The target is the TrpR like protein, YerC/YecD, from the Parcubacteria group.

Target sequence: MPHISSKELKEKDERILKARLVDMLRVIGKNRKASHSLRELLSDTEMIMLSKRLGIIYLISKEKPTLDICEMLQVSSSTVIRMEKKFDRGGYINLERVLKKLEPSIIDMLETILGAGLPPIAGRGRWKFLDDF

Starting minibinder sequence: SDDELYLVAYLLSFLIMQVIAPKYKSKDESEDAYDKFLDENEDITDAKEFLKAFSKFFKEFIQ

Structure prediction before any mutation:
């Protein structure tokens, strides 16, 4: 009978916890008031972090320069560089697929925002990304 | 399958409210308006429908 190490038990527990989290997020996403439920689960800081990570992944997929991403999203260059390395290894392939499905709607949203009249200094680097969508 | 699509769309709308909205309105105004938008659209479960509704809201919000 094989002996199960304490490392193998810890890894099993972690897989169970991850599966439970995924199940909970799937339930949230299926139900009405999904945004309200997610806001109850996550702090404001966590919401900002996750939304910025999605934004970074999207801008990397659009081949935006590292410094432009830092300026647009107010994130450190070390964060963006680390995510660029993971992106180059295929580490975000599933999120890339999701973002690609949404991309026509993302572009329409950004074009609507541009058409609403950006500040007169929108040409300063931080807002330049809206011109390239 | 499409459950993650809605959550991603929601997080993208939140990103716009954090990064772009402050150029036009105060933090308190933006939070209050976004909360009202979410309440009024709580029945939307389709990601593309959500982004379309958000785009209309945001255009009106910053005018």

Nothing here is measured: every structure and every effect on binding is a computed prediction.

The first variant makes V8→M in binder helix 1, where the valine rests against the target's L54, V98 and L102. Once the mutation is made, the predicted interaction weakens, so the starting design remains the parent sequence. Methionine keeps those neighbours and reaches target L99, but may fit less comfortably than the compact valine. The binder's Y24 also loses a hydrogen bond to the backbone of target G117.

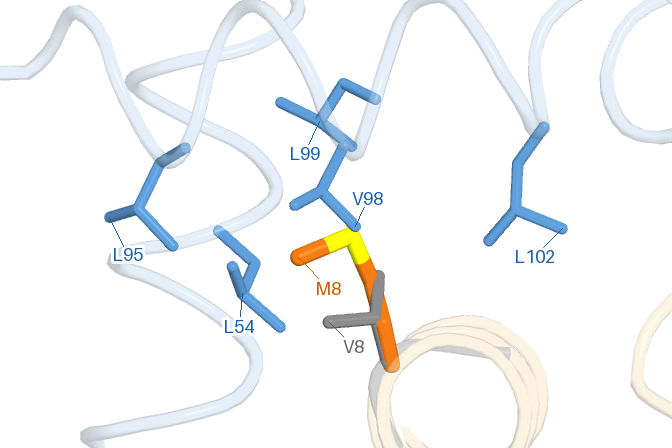
V8→M, with the old side chain gray, the new one orange, and target L54, V98, L99 and L102 blue. Only one of the repeated predictions is pictured each time, with dashes for its possible hydrogen bonds; the text goes by what most predictions agree on, which may be fewer bonds.

D39→M replaces a helix 2 aspartate that hydrogen-bonds to target H36. Predicted binding goes down, and the aspartate stays. Methionine only grazes the histidine, so the cost may come from leaving a long, greasy side chain with little to cover it.

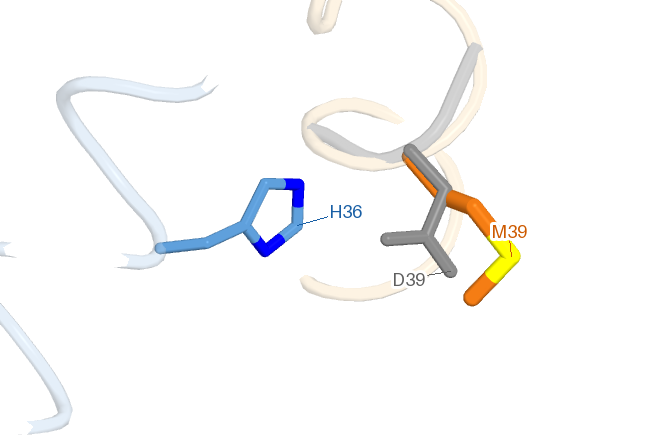
D39→M beside target H36.

Y10→I changes a helix 1 tyrosine lying across target S35, L38, R39 and M47. The computed outcome against the parent sequence is a gain, and I10 is carried forward. Isoleucine settles on target A34 and S35, while the binder's Y6 now meets target G29, although Y24 loses its hydrogen bond. Removing the bulky ring perhaps lets the helix seat better.

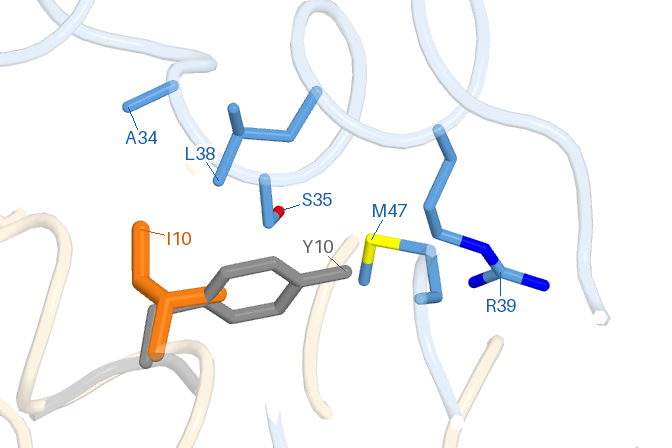
Y10→I among target A34, S35, L38, R39 and M47.

Next, V8→T, V19→P, D39→Y and F58→H come together. V8 sits in its hydrophobic patch, V19 brushes target M72 and L73, D39 bonds to target H36, and F58 in helix 3 leans on target I113. With these made, the modelled interaction is severely undermined, and none is kept. T8 retains the valine's neighbours and H58 adds target M109, but P19 has no consistent partner and Y39 loses the hydrogen bond. Proline within helix 1 is a plausible culprit, though it is not tested alone.

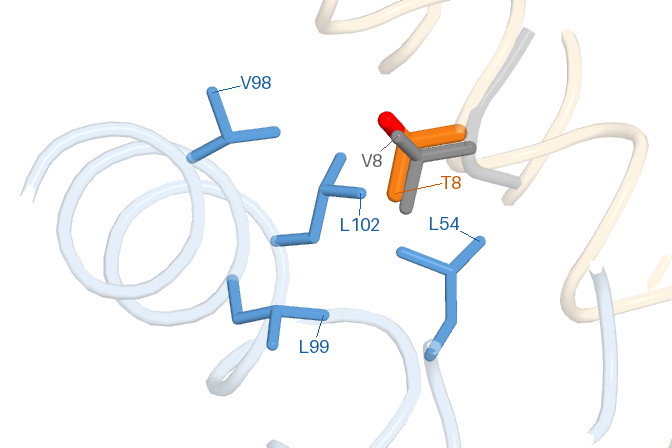
V8→T with target L54, V98, L99 and L102.

I20→F alters a helix 1 residue touching target W127. Expected binding stays put, and the parent sequence stands. The ring adds target M72, I113 and L130, but the binder's I16 and S55 let go of target M109, so gains and losses may cancel.

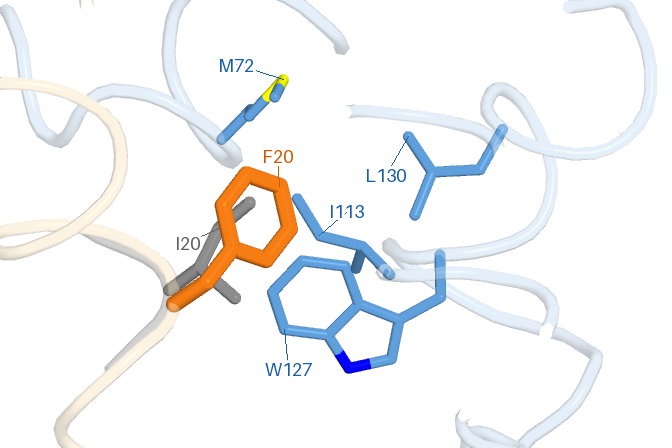
I20→F near target M72, I113, W127 and L130.

V19→Y enlarges the neighbouring valine, which only skims target M72 and L73. Relative to the parent sequence, the predicted outcome is a large loss, and valine is retained. Tyrosine hydrogen-bonds to target K52 and contacts L73 and Q74, while the binder's Y24 leaves target L118. These contacts do not explain so large a drop.

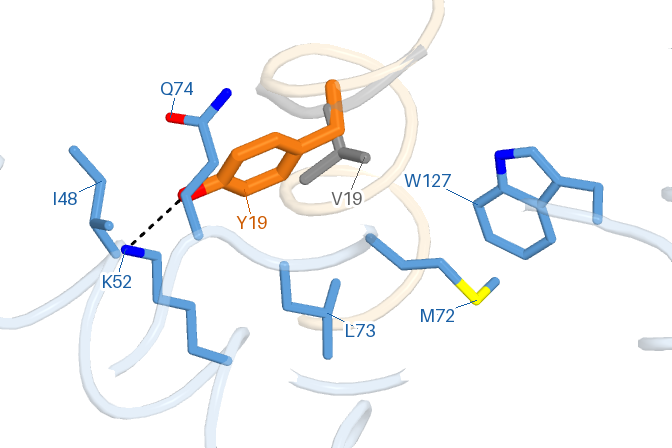
V19→Y with target K52, M72, L73 and Q74.

L15→I reshapes a helix 1 leucine that meets target S51, K52 and L73. Once it is made, the computed interaction is weaker, so leucine stays. Isoleucine holds only S51, which suggests that branching closer to the backbone sacrifices the reach this site needs.

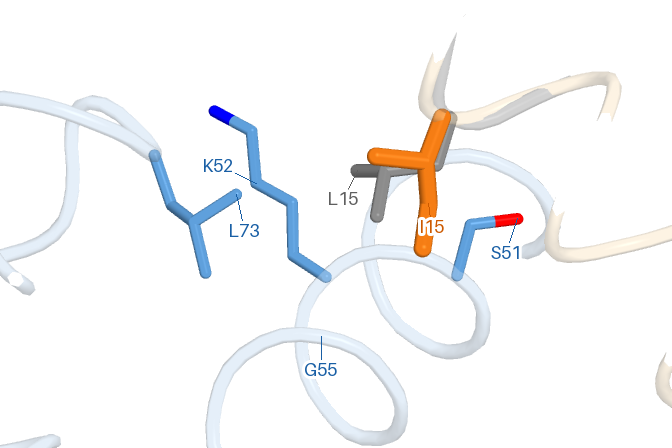
L15→I facing target S51, K52, G55 and L73.

Y6→T replaces a ring early in helix 1 that lies against target G29 and A34. Predicted binding goes up, and T6 joins the parent sequence. Threonine hardly reaches either residue, but the binder's D3 now meets target G29, and L11 trades its backbone hydrogen bond to target S51 for packing. As at position 10, less bulk may let the helix settle.

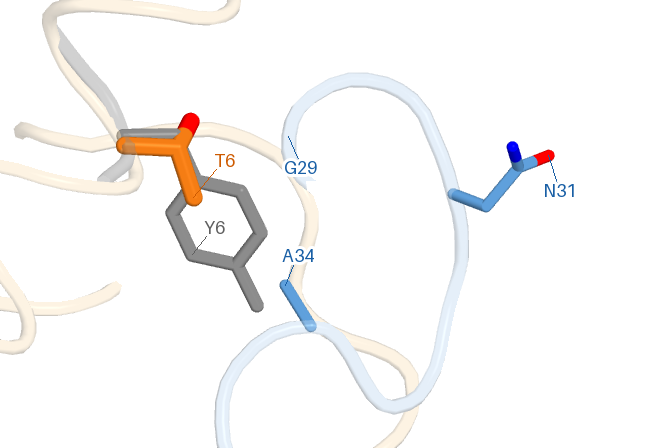
Y6→T beside target G29, N31 and A34.

L11→D changes a helix 1 leucine surrounded by target L38, M47, L50, S51 and L54. The modelled outcome against the parent sequence is a heavy loss, and the variant is dropped. The binder can no longer be placed reliably, probably because burying a carboxylate among mostly nonpolar side chains strips away its water without compensation.

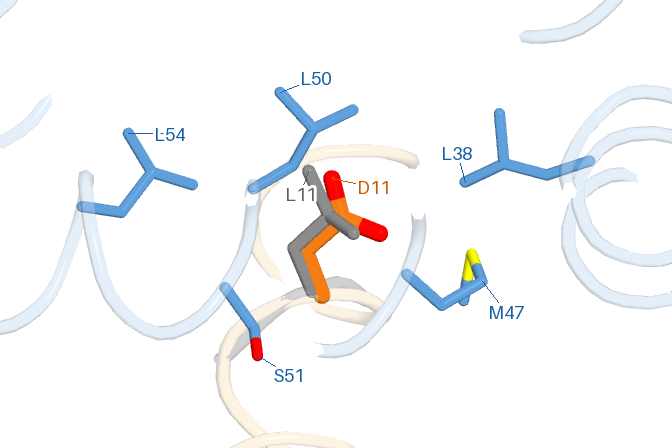
L11→D laid onto the parent's pose, with target L38, M47, L50 and L54.

T45→I falls in a binder loop, where threonine touches target N31 and R32. With this mutation, the predicted interaction is preserved, and the parent sequence is unchanged. Isoleucine has the same neighbours, so the hydroxyl seems to contribute little.

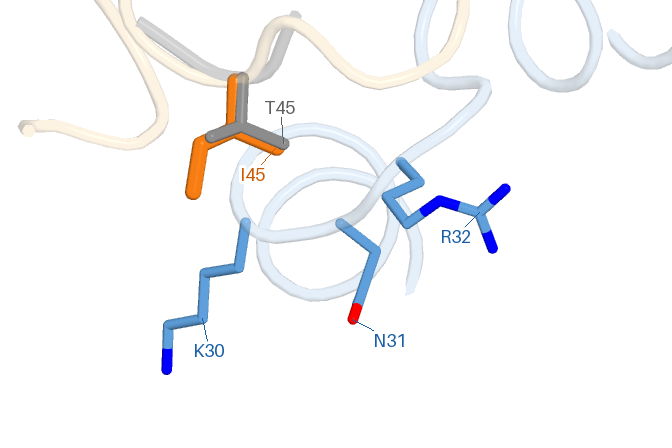
T45→I next to target K30, N31 and R32.

Another variant combines L7→E, L38→T, D39→S and T45→F. In the parent, L7 nestles against target L25, G29 and L38, while the binder's own L38 meets target S35 and R39. D39 bonds to target H36, and T45 touches target N31 and R32. Computed binding falls steeply, and the set is discarded. No trustworthy placement emerges, so new contacts cannot be read. Charge in the hydrophobic site of L7 is a likely cause, but the other mutations may share the blame.

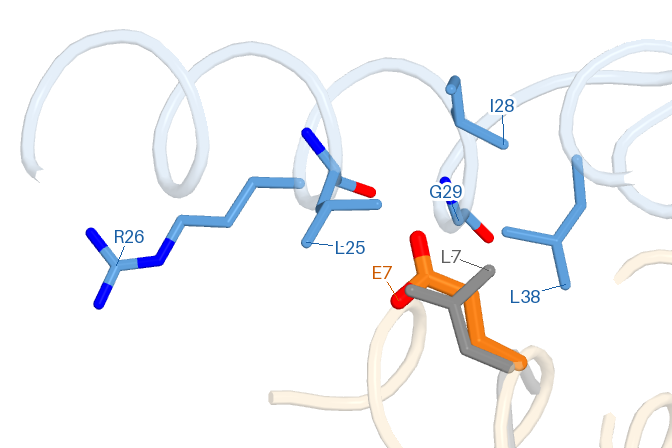
L7→E laid onto the parent's pose, with target L25, I28, G29 and L38.

L11→F puts a ring where leucine meets target L38, M47, L50, S51 and L54. Compared with the parent sequence, the predicted outcome is a wash, and leucine remains. Phenylalanine keeps those partners and adds target L42. Set beside the aspartate result, this suggests the pocket cares more about nonpolar character than exact size.

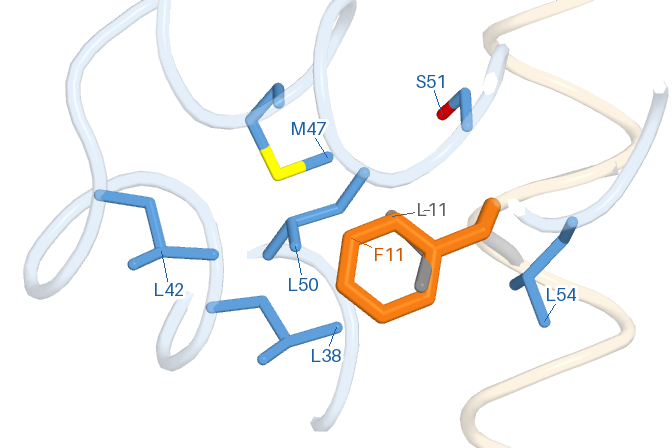
L11→F among target L38, L42, M47, L50 and L54.

D3→E, I20→F, S30→T and F58→L arrive together. D3 lies against target R26, G29 and K30, and F58 against target I113, while I20 and S30 have no stable partner in this parent. Once they are made, the modelled interaction is strengthened, and all four are carried forward. E3 forms a salt bridge with target R26, F20 covers target M72, I113 and L114, L58 moves to target M109, and T30 stays out of contact. The binder's Y24 also gains a hydrogen bond to the backbone of target I113. Since I20→F alone was neutral earlier, the gain may lie with the salt bridge or with joint repacking around I113.

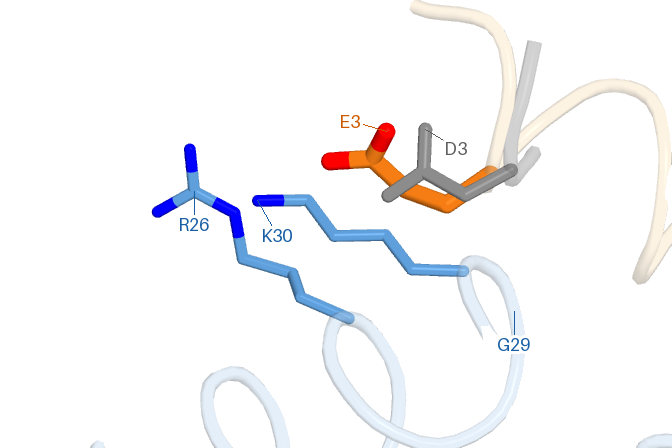
D3→E with target R26, G29 and K30.

The next set is F14→Y, A21→V, D43→M and L51→K. F14 rests on target M47 and I48, A21 skims target I113, the loop residue D43 pairs with target R32, and L51 in helix 3 meets target L102, S105 and M109. Expected binding drops sharply, so the parent sequence stands. Y14 and V21 keep similar contacts, but M43 cannot form the salt bridge and K51 retains only S105. Losing both an ion pair and hydrophobic cover could account for the drop.

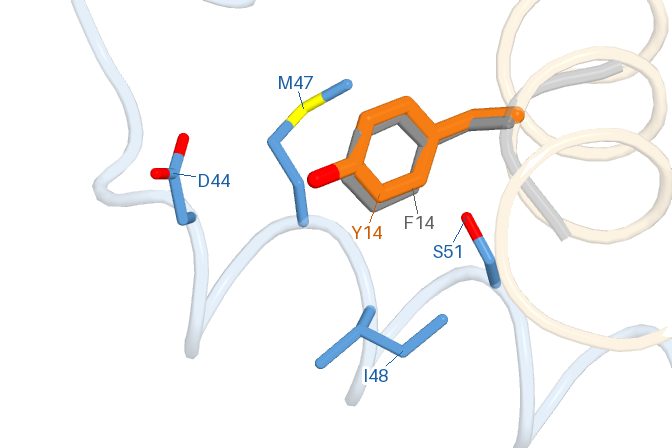
F14→Y beside target D44, M47, I48 and S51.

A9→L, D39→N, D43→S and L58→R replace, respectively, a glancing contact with target L102, the hydrogen bond to H36, the salt bridge to R32 and a contact with M109. The computed outcome against the parent sequence is a large loss, and none is adopted. L9 presses on L102 and N39 keeps the hydrogen bond, but S43 loses the ion pair and R58 reaches the backbone of target L130 and F133. The binder shifts and Y24 parts from target I113, so the new contacts may come at the expense of a better seating.

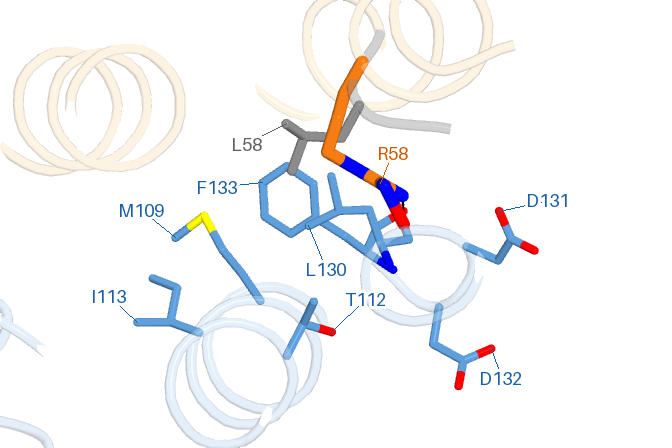
L58→R with target M109, I113, L130 and F133.

F14→M, F20→A, L38→A and D43→G are tried as a group. F14 contacts target M47 and I48, F20 target M72, I113 and L114, binder L38 target S35 and R39, and D43 target R32. With these in place, the predicted interaction is much weaker, and the parent sequence is kept. M14 exchanges I48 for R39, A20 holds only I113, and A38 and G43 scarcely reach the target. The binder's Y24 and E42 also lose hydrogen bonds to the target backbone. Thinning several patches at once is the probable cause.

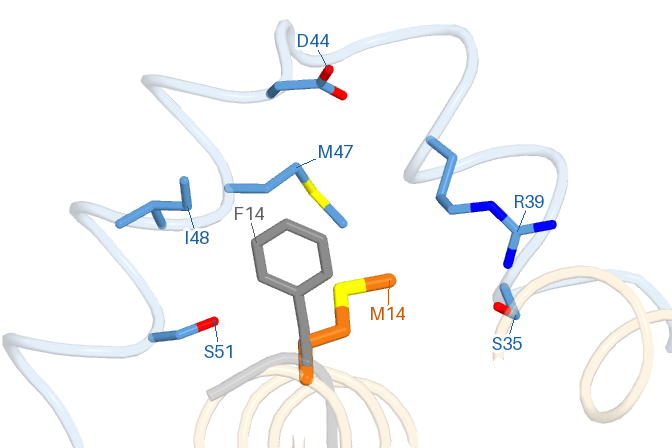
F14→M near target R39, M47 and I48.

A21→L, Y24→W, E42→D and L51→R follow. A21 grazes target I113, Y24 hydrogen-bonds to the backbone of target I113 and A116, E42 pairs backbone to backbone with target K33, and L51 touches target L102, S105 and M109. Modelled binding goes far down, and the variant is set aside. L21 finds no regular partner, W24 moves to target P119 and W127, D42 adds a salt bridge with K33, and R51 bonds to S105 but leaves L102 and M109. The new polar links apparently cannot replace what Y24 and L51 supply, though no single mutation is isolated.

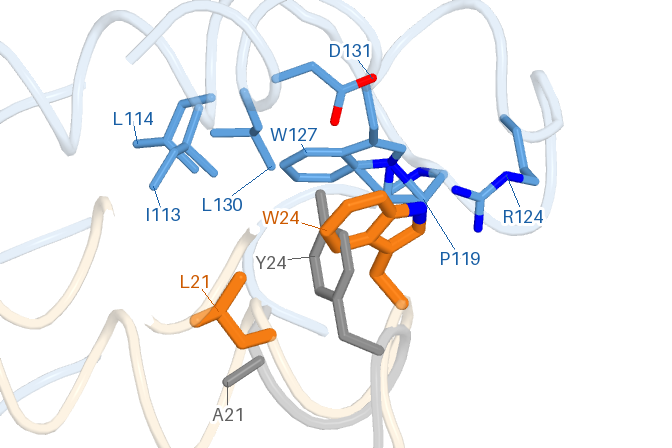
Y24→W and A21→L with target I113, P119 and W127.

E3→S shortens the glutamate that forms a salt bridge with target R26 and touches G29 and K30. Against the parent sequence, the predicted outcome is even, and E3 stays. Serine hydrogen-bonds to the backbone of target L25 and R26, which may make up for the lost ion pair.

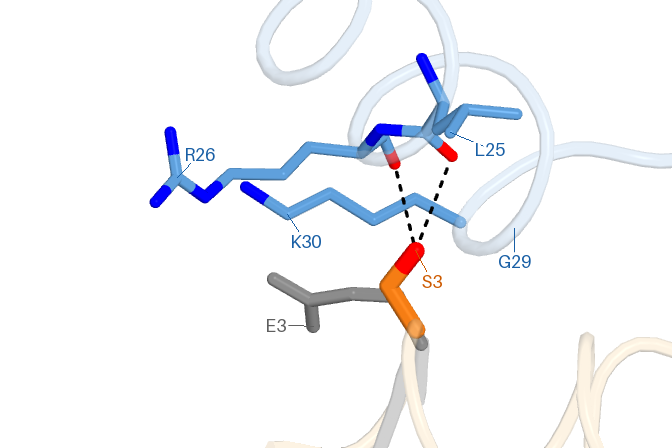
E3→S beside target L25, R26, G29 and K30.

D39→T returns to the aspartate bonded to target H36. Once it is made, the computed interaction matches that of the parent sequence, which is retained. Threonine makes only faint contact with H36, but the binder's L38 gains a backbone hydrogen bond to it. The aspartate's bond thus looks dispensable, with a small polar residue tolerated better than methionine.

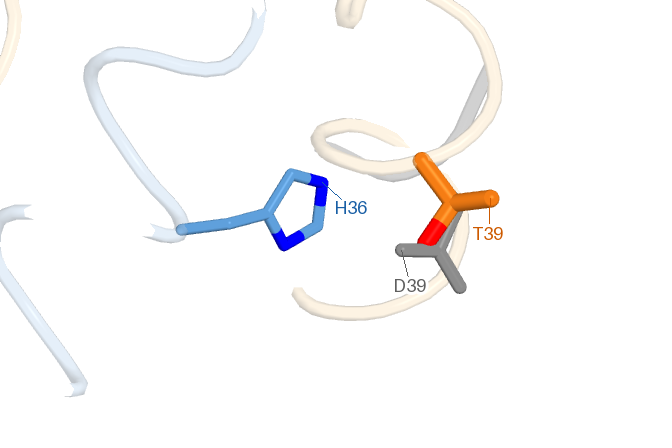
D39→T next to target H36.

The best design overall carries D3→E, Y6→T, Y10→I, I20→F, S30→T and F58→L. It is predicted to bind far better than the starting design, with a confidently modelled interface.

Final sequence: SDEELTLVAILLSFLIMQVFAPKYKSKDETEDAYDKFLDENEDITDAKEFLKAFSKFLKEFIQ

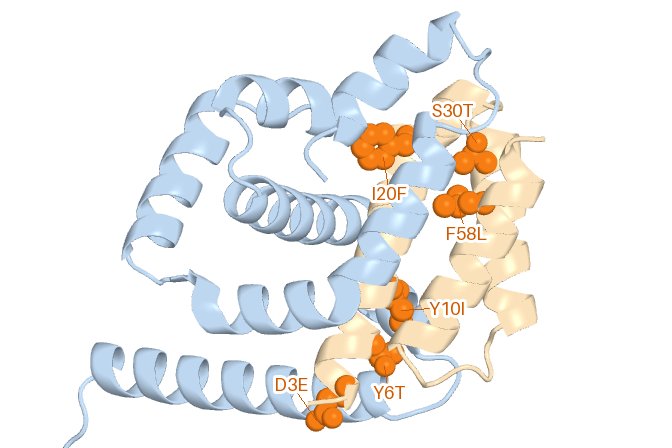
The final complex, with the target pale blue, the binder pale orange and side chains that differ from the start as orange spheres.

For this target, the predictions favor a binder whose helix 1 carries the interface on a hydrophobic face, including L7, V8, L11, F14, L15 and F20. Position 11 accepts leucine or phenylalanine, whereas position 8 prefers valine to methionine and position 15 leucine to isoleucine. At binder positions 6 and 10, threonine and isoleucine respectively do better than tyrosine, as valine does at 19.

Around that face, the favored design has polar links from E3 to target R26, D35 to target R39, D43 to target R32, and Y24 to the target backbone, while L51 and L58 cover target M109. Serine serves equally at binder position 3 and threonine at 39. Support for positions 7, 14, 24, 43, 51 and 58 comes only from combined mutations, and D35 is untested. The predictions argue against charge on the hydrophobic face, methionine at 39 and, less certainly, proline in helix 1 or shrinking several contact residues at once.